# Reading substitutions in a minibinder against an Elizabethkingia heat-shock protein

A phenylalanine sits in a long loop of the target, a heat-shock protein from Elizabethkingia, flanked by a methionine and a cysteine. Around it, a 64-residue minibinder gathers side chains from its own loop and helices. All structures and outcomes described here come from computation, and none has been measured in an experiment.

Target sequence: MKRILPVITLMVLMMSTTGCTTTQNLNTGLQRKWMLISMKEFSKDELMHAQAAVDLTSKDGKVSGYTAFMGCNNLSFRLNEKTGNKVSVSRVSGTKMFCPNHLDLENQFISLFPTMNSYSVEGHFLTLTNNNGDKMKFVAADWD

Starting binder: QPKGKFNFGNPHFSEITKDDSLFYRIMTIIYLLLRKKGFTEEEINRIFSNKAFQRLVKEIVKLL

The predicted pose of the binder on its target:
């Protein structure tokens, strides 16, 4: 009787999901809320007015991982740190509203952010880069 | 200037696809054109809330 096969399959799935859903421990220098101060053609004033931010302090990996806000929708994503100051950033999930304030900012972020694959932290500044030389620069929200 | 939100779909939390992003970019262009032509926020909201209009934009996305 093949009754053992379903149990083994369920255990394998549970082990796989546990391994896939375990939040990684980010470098403590990364585990901050980061205010976006430079991306594409957007001015620093526009980014600050939108309160554009990426929050890497989430300790709850149950549902969404890390979060972001670009003036409109509540956004979420996964980010994995790799050796050599590398990162892997998932596609973005979120609510799907259109907000005419801060036009195109959120759309550009959603397009650009998943392409980032390297990071640098210097004091209270985070810089993300991709293979095309695009950069996103942030300042720590908790900088006193 | 007053800021409005236009909910064009199910409020489900889901992955934002390339088609979603293209849809929002087209909506942004149309919004800017309507504002340039003197349409009010209320008039634009009526246009953007129209289901036939939303479906038209989705069909345009399929062609791109």

That phenylalanine is the target's F98. The binder's N-terminal loop follows target residues R91 to P100, while its first helix lies against K96 to N107. Each design below modifies the parent, meaning the best binder so far. Substitutions are always in the binder.

## T to K at position 28

Q: What happens when lysine replaces this threonine in the first helix?

A: The design is predicted to bind worse, and the parent stays. T28 rests against the target's L103, whereas the lysine variant cannot be placed reliably on the target. A long, charged side chain probably suits this nonpolar neighbor poorly.

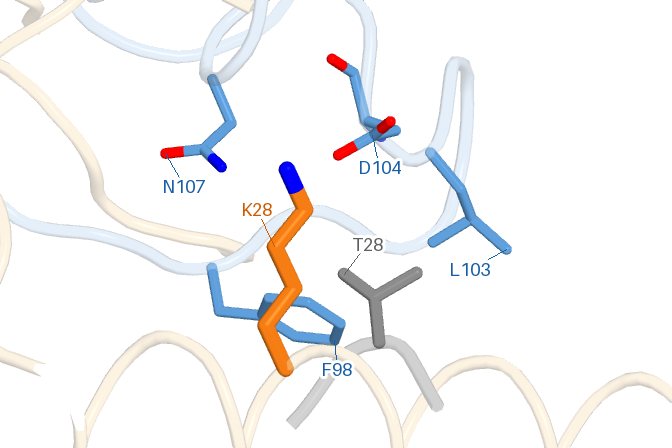
T to K at position 28, overlaid on the parent's pose, with the old side chain gray, the new one orange and target F98, L103, D104 and N107 blue. Dashes in these pictures mark polar contacts in a single prediction; some don't hold up in repeat predictions, and the text doesn't count them.

## M to L at position 27

Q: How does leucine compare with methionine in the same helix?

A: It brings a large predicted gain and is carried forward. Both side chains touch the target's F98. Elsewhere, binder N10 adds a backbone hydrogen bond with target K96, and binder I16 now meets that lysine too. Leucine is branched and less flexible, so it may give the aromatic ring a firmer seat.

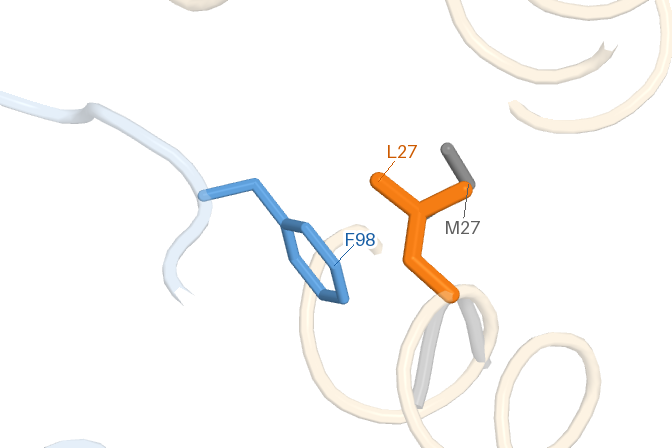
M to L at position 27, beside target F98.

## F to L at position 13 and Y to W at position 31

Q: What comes of shrinking a loop residue while enlarging a helix residue?

A: The pair is predicted to be harmful and is dropped. F13 covers target S76, S93 and G94, while L13 reaches G94 and T95. W31 keeps tyrosine's contacts with target F98, P100 and L103. The backbone bond to target K96 shifts from binder N10 to F8. Reduced coverage at position 13 could matter, but the two effects cannot be separated.

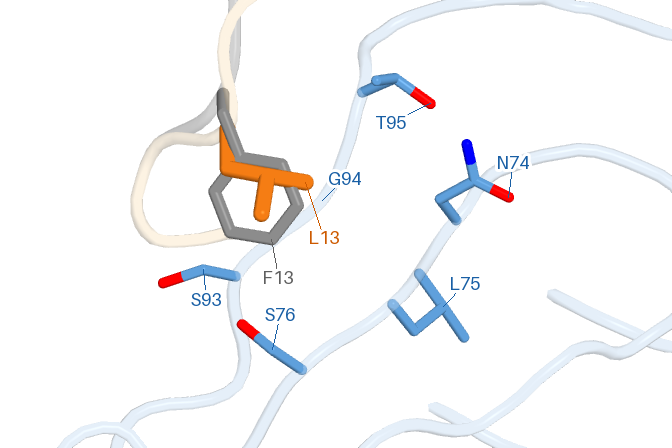
F to L at position 13, with target S76, S93, G94 and T95 nearby.

## S to Q at position 14 and D to W at position 20

Q: How do larger residues fare at these loop and helix positions?

A: This design is expected to be a much weaker binder, so the parent stands. S14 hydrogen-bonds to the target's K96 and pairs with the backbone of its G94, while D20 forms a salt bridge with K96. The variant has no dependable binding geometry. Either larger side chain might crowd the lysine.

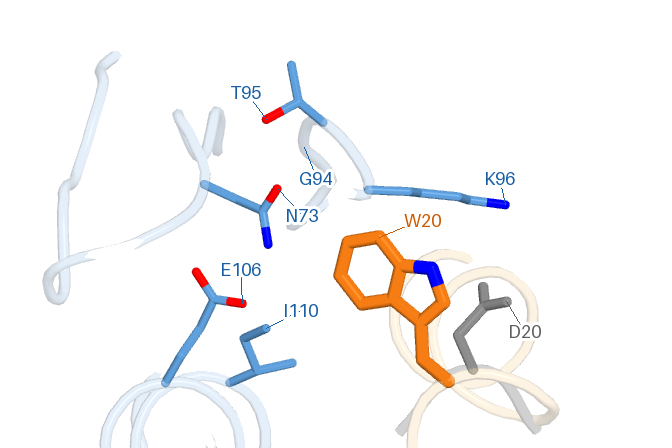
D to W at position 20, among target residues including G94, T95, K96 and I110.

## R to Y at position 25

Q: What does an aromatic ring do in place of this helix arginine?

A: The substitution is predicted to destabilize the complex and is not kept. R25 forms a salt bridge with the target's D104, but tyrosine finds no lasting partner. Binder Y31 and L32 also lose touch with target L103, suggesting that the charge pair helps hold the helix in place.

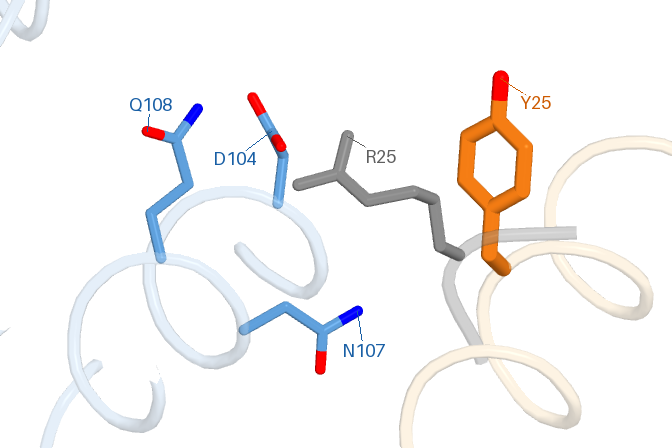
R to Y at position 25, near target D104, N107 and Q108.

## I to E at position 16

Q: What follows from putting an acid at this loop position?

A: The result is a large predicted loss, and isoleucine stays. I16 makes backbone hydrogen bonds to target R91 and V92 and nestles against S93, K96 and I110. With glutamate, no convincing complex emerges. Burying a carboxylate beside the target's I110 would probably cost favorable interactions with water.

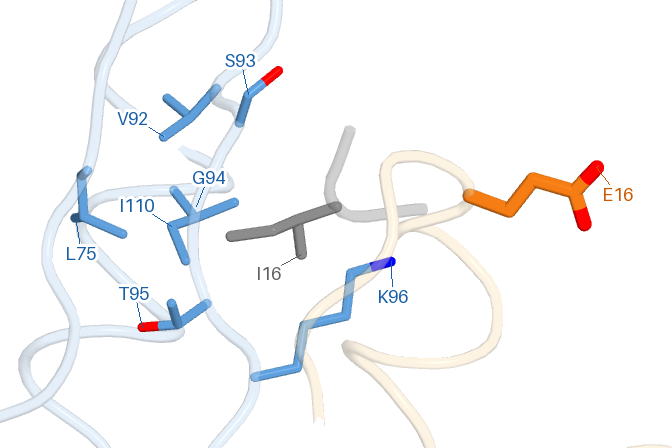
I to E at position 16, overlaid on the parent's pose near target V92, S93, K96 and I110.

## G to S at position 9 and Y to Q at position 24

Q: How does the binder respond to serine in the loop and glutamine in the helix?

A: It is predicted to bind far worse, and neither substitution is retained. G9 only grazes target K96 and M97. Y24 lies against target K96, M97 and F98 and hydrogen-bonds to the K96 backbone. The variant's placement is uncertain, so either lost ring packing or lost glycine flexibility could contribute.

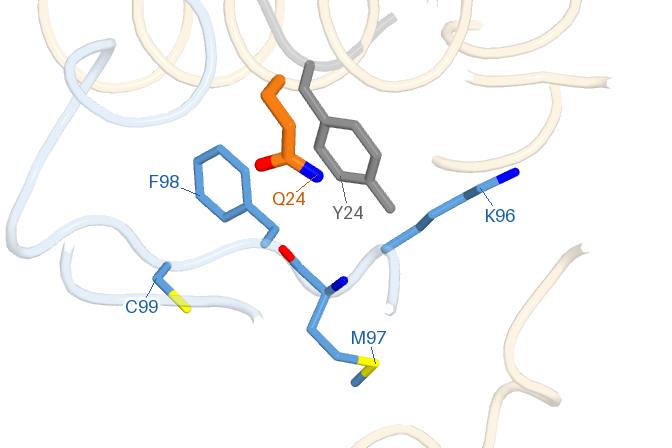
Y to Q at position 24, overlaid on the parent's pose beside target K96 through C99.

## E to W at position 15

Q: What if tryptophan takes the place of this loop glutamate?

A: It is predicted to be very harmful, leaving the parent unchanged. E15 lies along the target's R91, forms a salt bridge with it and makes a backbone hydrogen bond to target K96. The variant yields no trustworthy pose. Beyond removing the charge, the bulky ring may prevent the loops from fitting together.

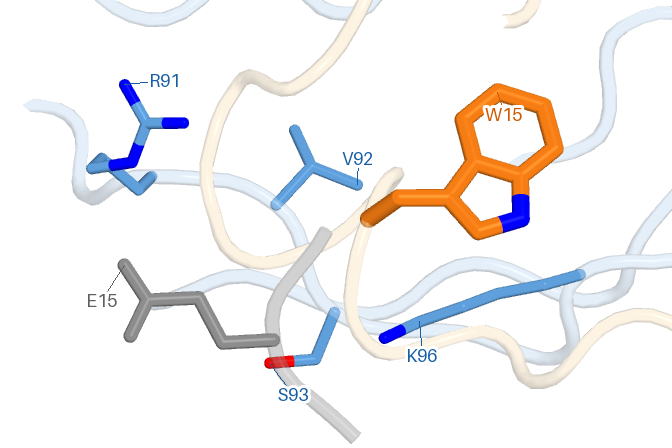
E to W at position 15, overlaid on the parent's pose with target R91, V92, S93 and K96.

## F to V at position 8 and S to L at position 21

Q: What is the effect of a smaller loop residue and a more hydrophobic helix residue?

A: Together they are predicted to stabilize the complex greatly, and this design becomes the parent. S21 scarcely reaches target N107 and I110, whereas L21 sits against both and makes a backbone hydrogen bond to N107. V8 preserves the contact with target F98.

Elsewhere, binder K5 and E41 gain contacts with target M97 and P100, respectively, while the losses include binder N10's bond to target K96. Leucine plausibly fills space that serine leaves open, though neither substitution is tested alone.

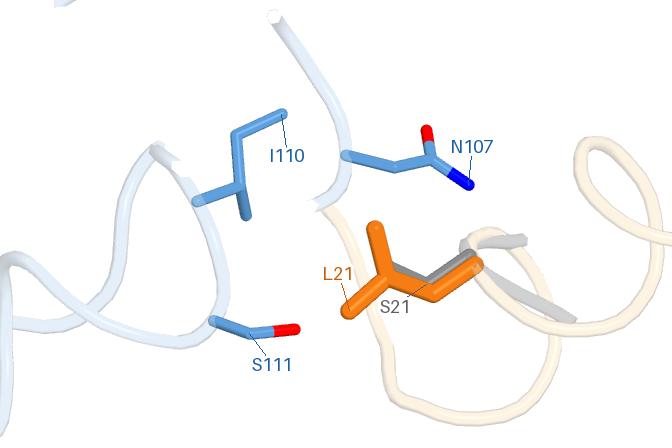
S to L at position 21, facing target N107, I110 and S111.

## H to K at position 12 and E to I at position 41

Q: What comes of adding a positive charge to the loop and removing an acid from the second helix?

A: Predicted binding is about the same, and the parent is kept. Histidine and lysine alike merely brush the target near G94 and K96. I41 gives up the contact that E41 makes with target P100. Both side chains appear peripheral.

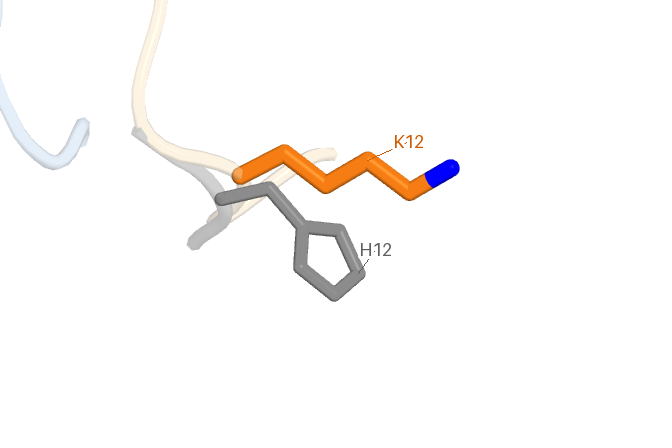
H to K at position 12, with no target residue close enough to draw.

## K to Y at position 3 and E to Q at position 15

Q: How does the loop fare with these charged residues made neutral?

A: The pair is predicted to be harmless but offers no advantage, so it is not adopted. Unlike K3, Y3 reaches the target's N101, adding packing and a backbone hydrogen bond. Q15 loses the salt bridge but still lies along target R91. That charge pair may be dispensable, or the tyrosine may compensate for it.

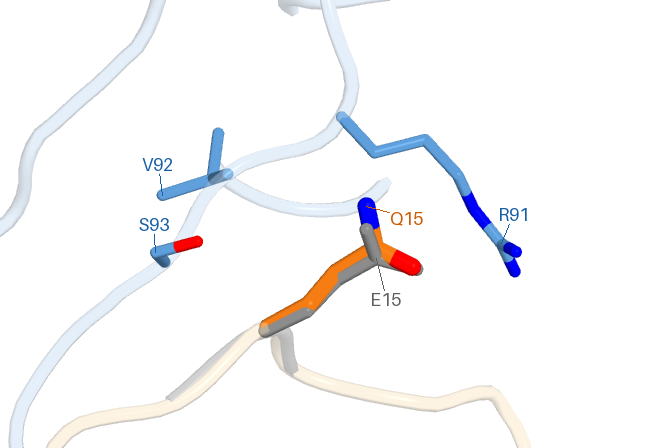
E to Q at position 15, alongside target R91, V92 and S93.

## K to Q at position 3 and F to L at position 48

Q: What do glutamine near the N-terminus and leucine in the second helix do?

A: A much weaker binder is expected, and both are discarded. Neither residue at position 3 holds a target contact, and L48 touches target F98 as F48 does. Binder F13 gains contacts, but binder K5 and L21 lose hydrogen bonds to target C72 and N107, respectively. The larger ring may support the binder's shape, although the local contacts do not explain so large a loss.

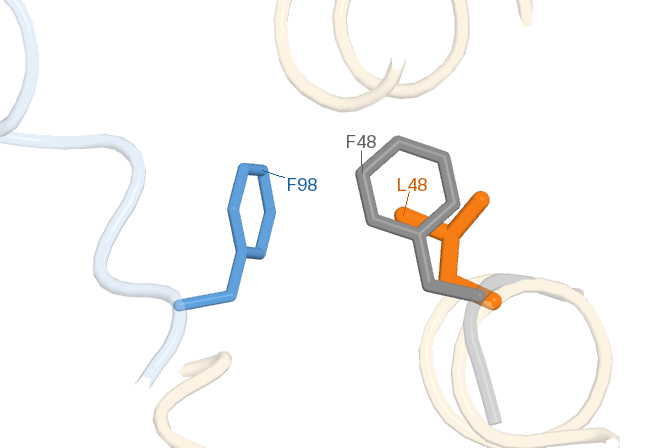
F to L at position 48, next to target F98.

## K to I at position 5 and Y to L at position 24

Q: How do branched, nonpolar side chains behave at these loop and helix positions?

A: The design is predicted to bind better and becomes the parent. I5 keeps lysine's packing against target M97 and C99 but lacks its hydrogen bond to C72. L24 touches target K96 and F98, without tyrosine's bond to the K96 backbone.

Binder V8 and N10 now pair with the backbone of target F98 and K96, respectively, and binder P11 meets target M97, although D20 loses its salt bridge. Closer pairing of the loops may outweigh the lost polar contacts.

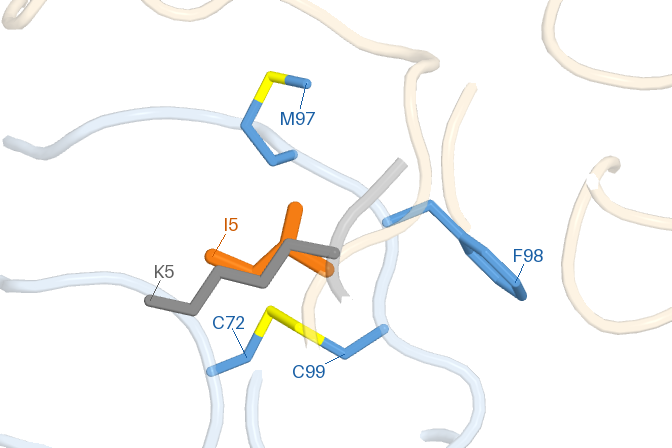
K to I at position 5, with target C72, M97, F98 and C99.

## I to L at position 16 and D to Y at position 20

Q: What results from an isomer in the loop and an aromatic residue in the helix?

A: There is a large predicted loss, so the parent remains. I16 fits among target V92, S93, G94, K96 and I110, and D20 rests against K96. No reliable arrangement is found for the variant. Position 16 may need isoleucine's particular branching, or position 20 may lack room for a ring, as the earlier tryptophan design also suggests.

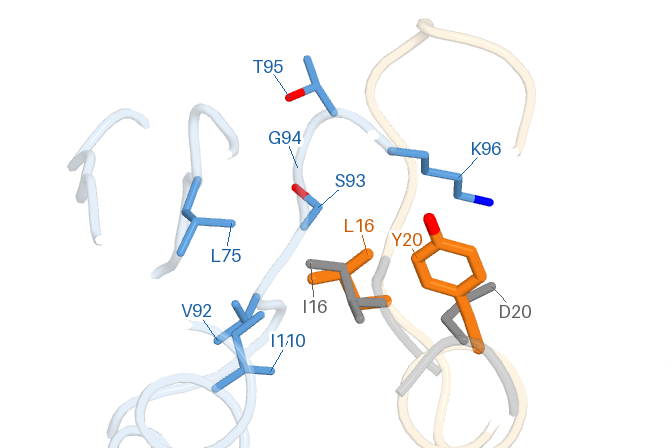
I to L at position 16 and D to Y at position 20, near target V92 through K96 and I110.

## L to Y at position 24

Q: What happens when tyrosine returns while I5 stays?

A: It is predicted to destabilize the complex severely, and leucine is retained. Both residues touch target K96 and F98. Tyrosine restores its bond to the K96 backbone, and binder D20 regains its salt bridge. However, V8 loses its backbone bond to target F98, and binder F6 and P11 part from target P100 and M97. This single substitution supports leucine's value here, perhaps because it lets the neighboring loop settle.

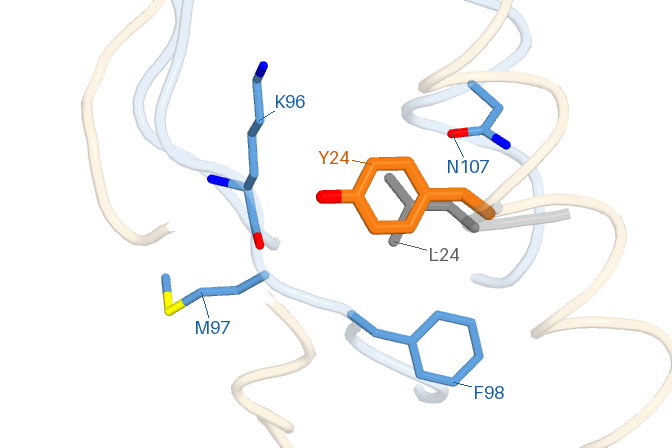
L to Y at position 24, beside target K96, M97, F98 and N107.

## L to Q at position 24

Q: How does glutamine compare with leucine at this helix position?

A: The design is expected to be a weaker binder and is set aside. Q24 touches target F98 and hydrogen-bonds to the M97 backbone, but lacks leucine's packing against K96. Again, binder V8 loses its backbone bond and P11 its contact. As with tyrosine, a side-chain hydrogen bond seems a poor trade for loop pairing.

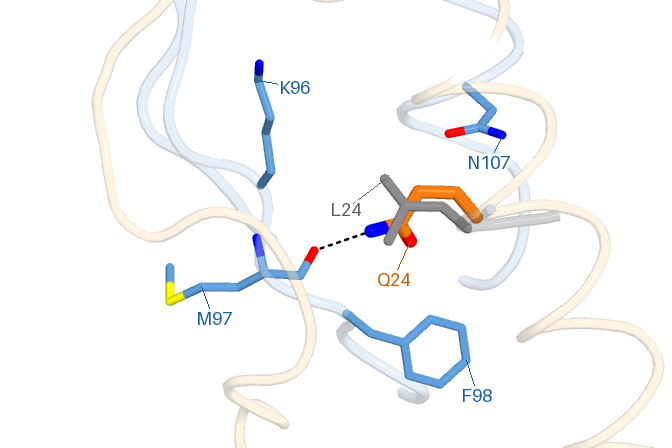
L to Q at position 24, with target K96, M97, F98 and N107.

## The best design and what the target wants

The best design carries K to I at position 5, F to V at position 8, S to L at position 21, Y to L at position 24 and M to L at position 27. It is expected to be a much stronger binder than the start, and its interface is modelled with confidence.

Final binder: QPKGIFNVGNPHFSEITKDDLLFLRILTIIYLLLRKKGFTEEEINRIFSNKAFQRLVKEIVKLL

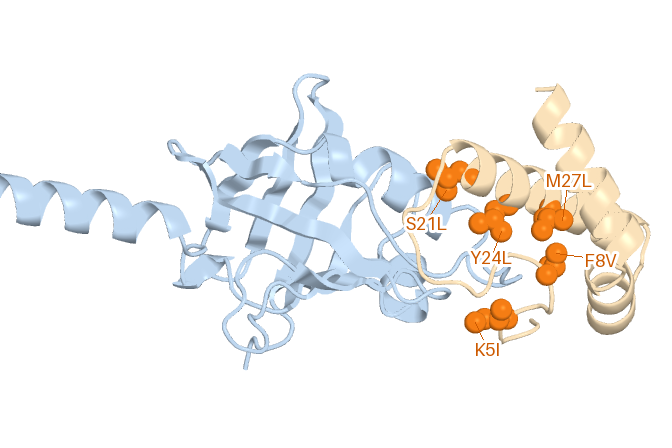
The whole final complex, with the target pale blue, the binder pale orange and side chains that differ from the start as orange spheres.

The predictions favor a nonpolar cradle for the target's F98, formed by binder F6, V8, L24, L27, Y31 and F48. The evidence is clearest for leucine at positions 24 and 27. Binder L21 against target N107 and I110, and I5 against target M97 and C99, extend this surface, though each is favored only as part of a pair.

They also favor a binder loop that pairs with the target's backbone through positions 6, 8, 10, 14 and 16. Isoleucine suits position 16, small polar residues suit 14 and 20, and arginine at 25 complements target D104. Position 15 takes glutamate, or glutamine when Y3 accompanies it.

The predictions disfavor a charge like glutamate at 16 or lysine at 28, tryptophan at 15, tyrosine at 25, and tyrosine or glutamine in place of L24. On the less certain evidence of paired substitutions, they also argue against a ring at position 20 and against shrinking F13 or F48.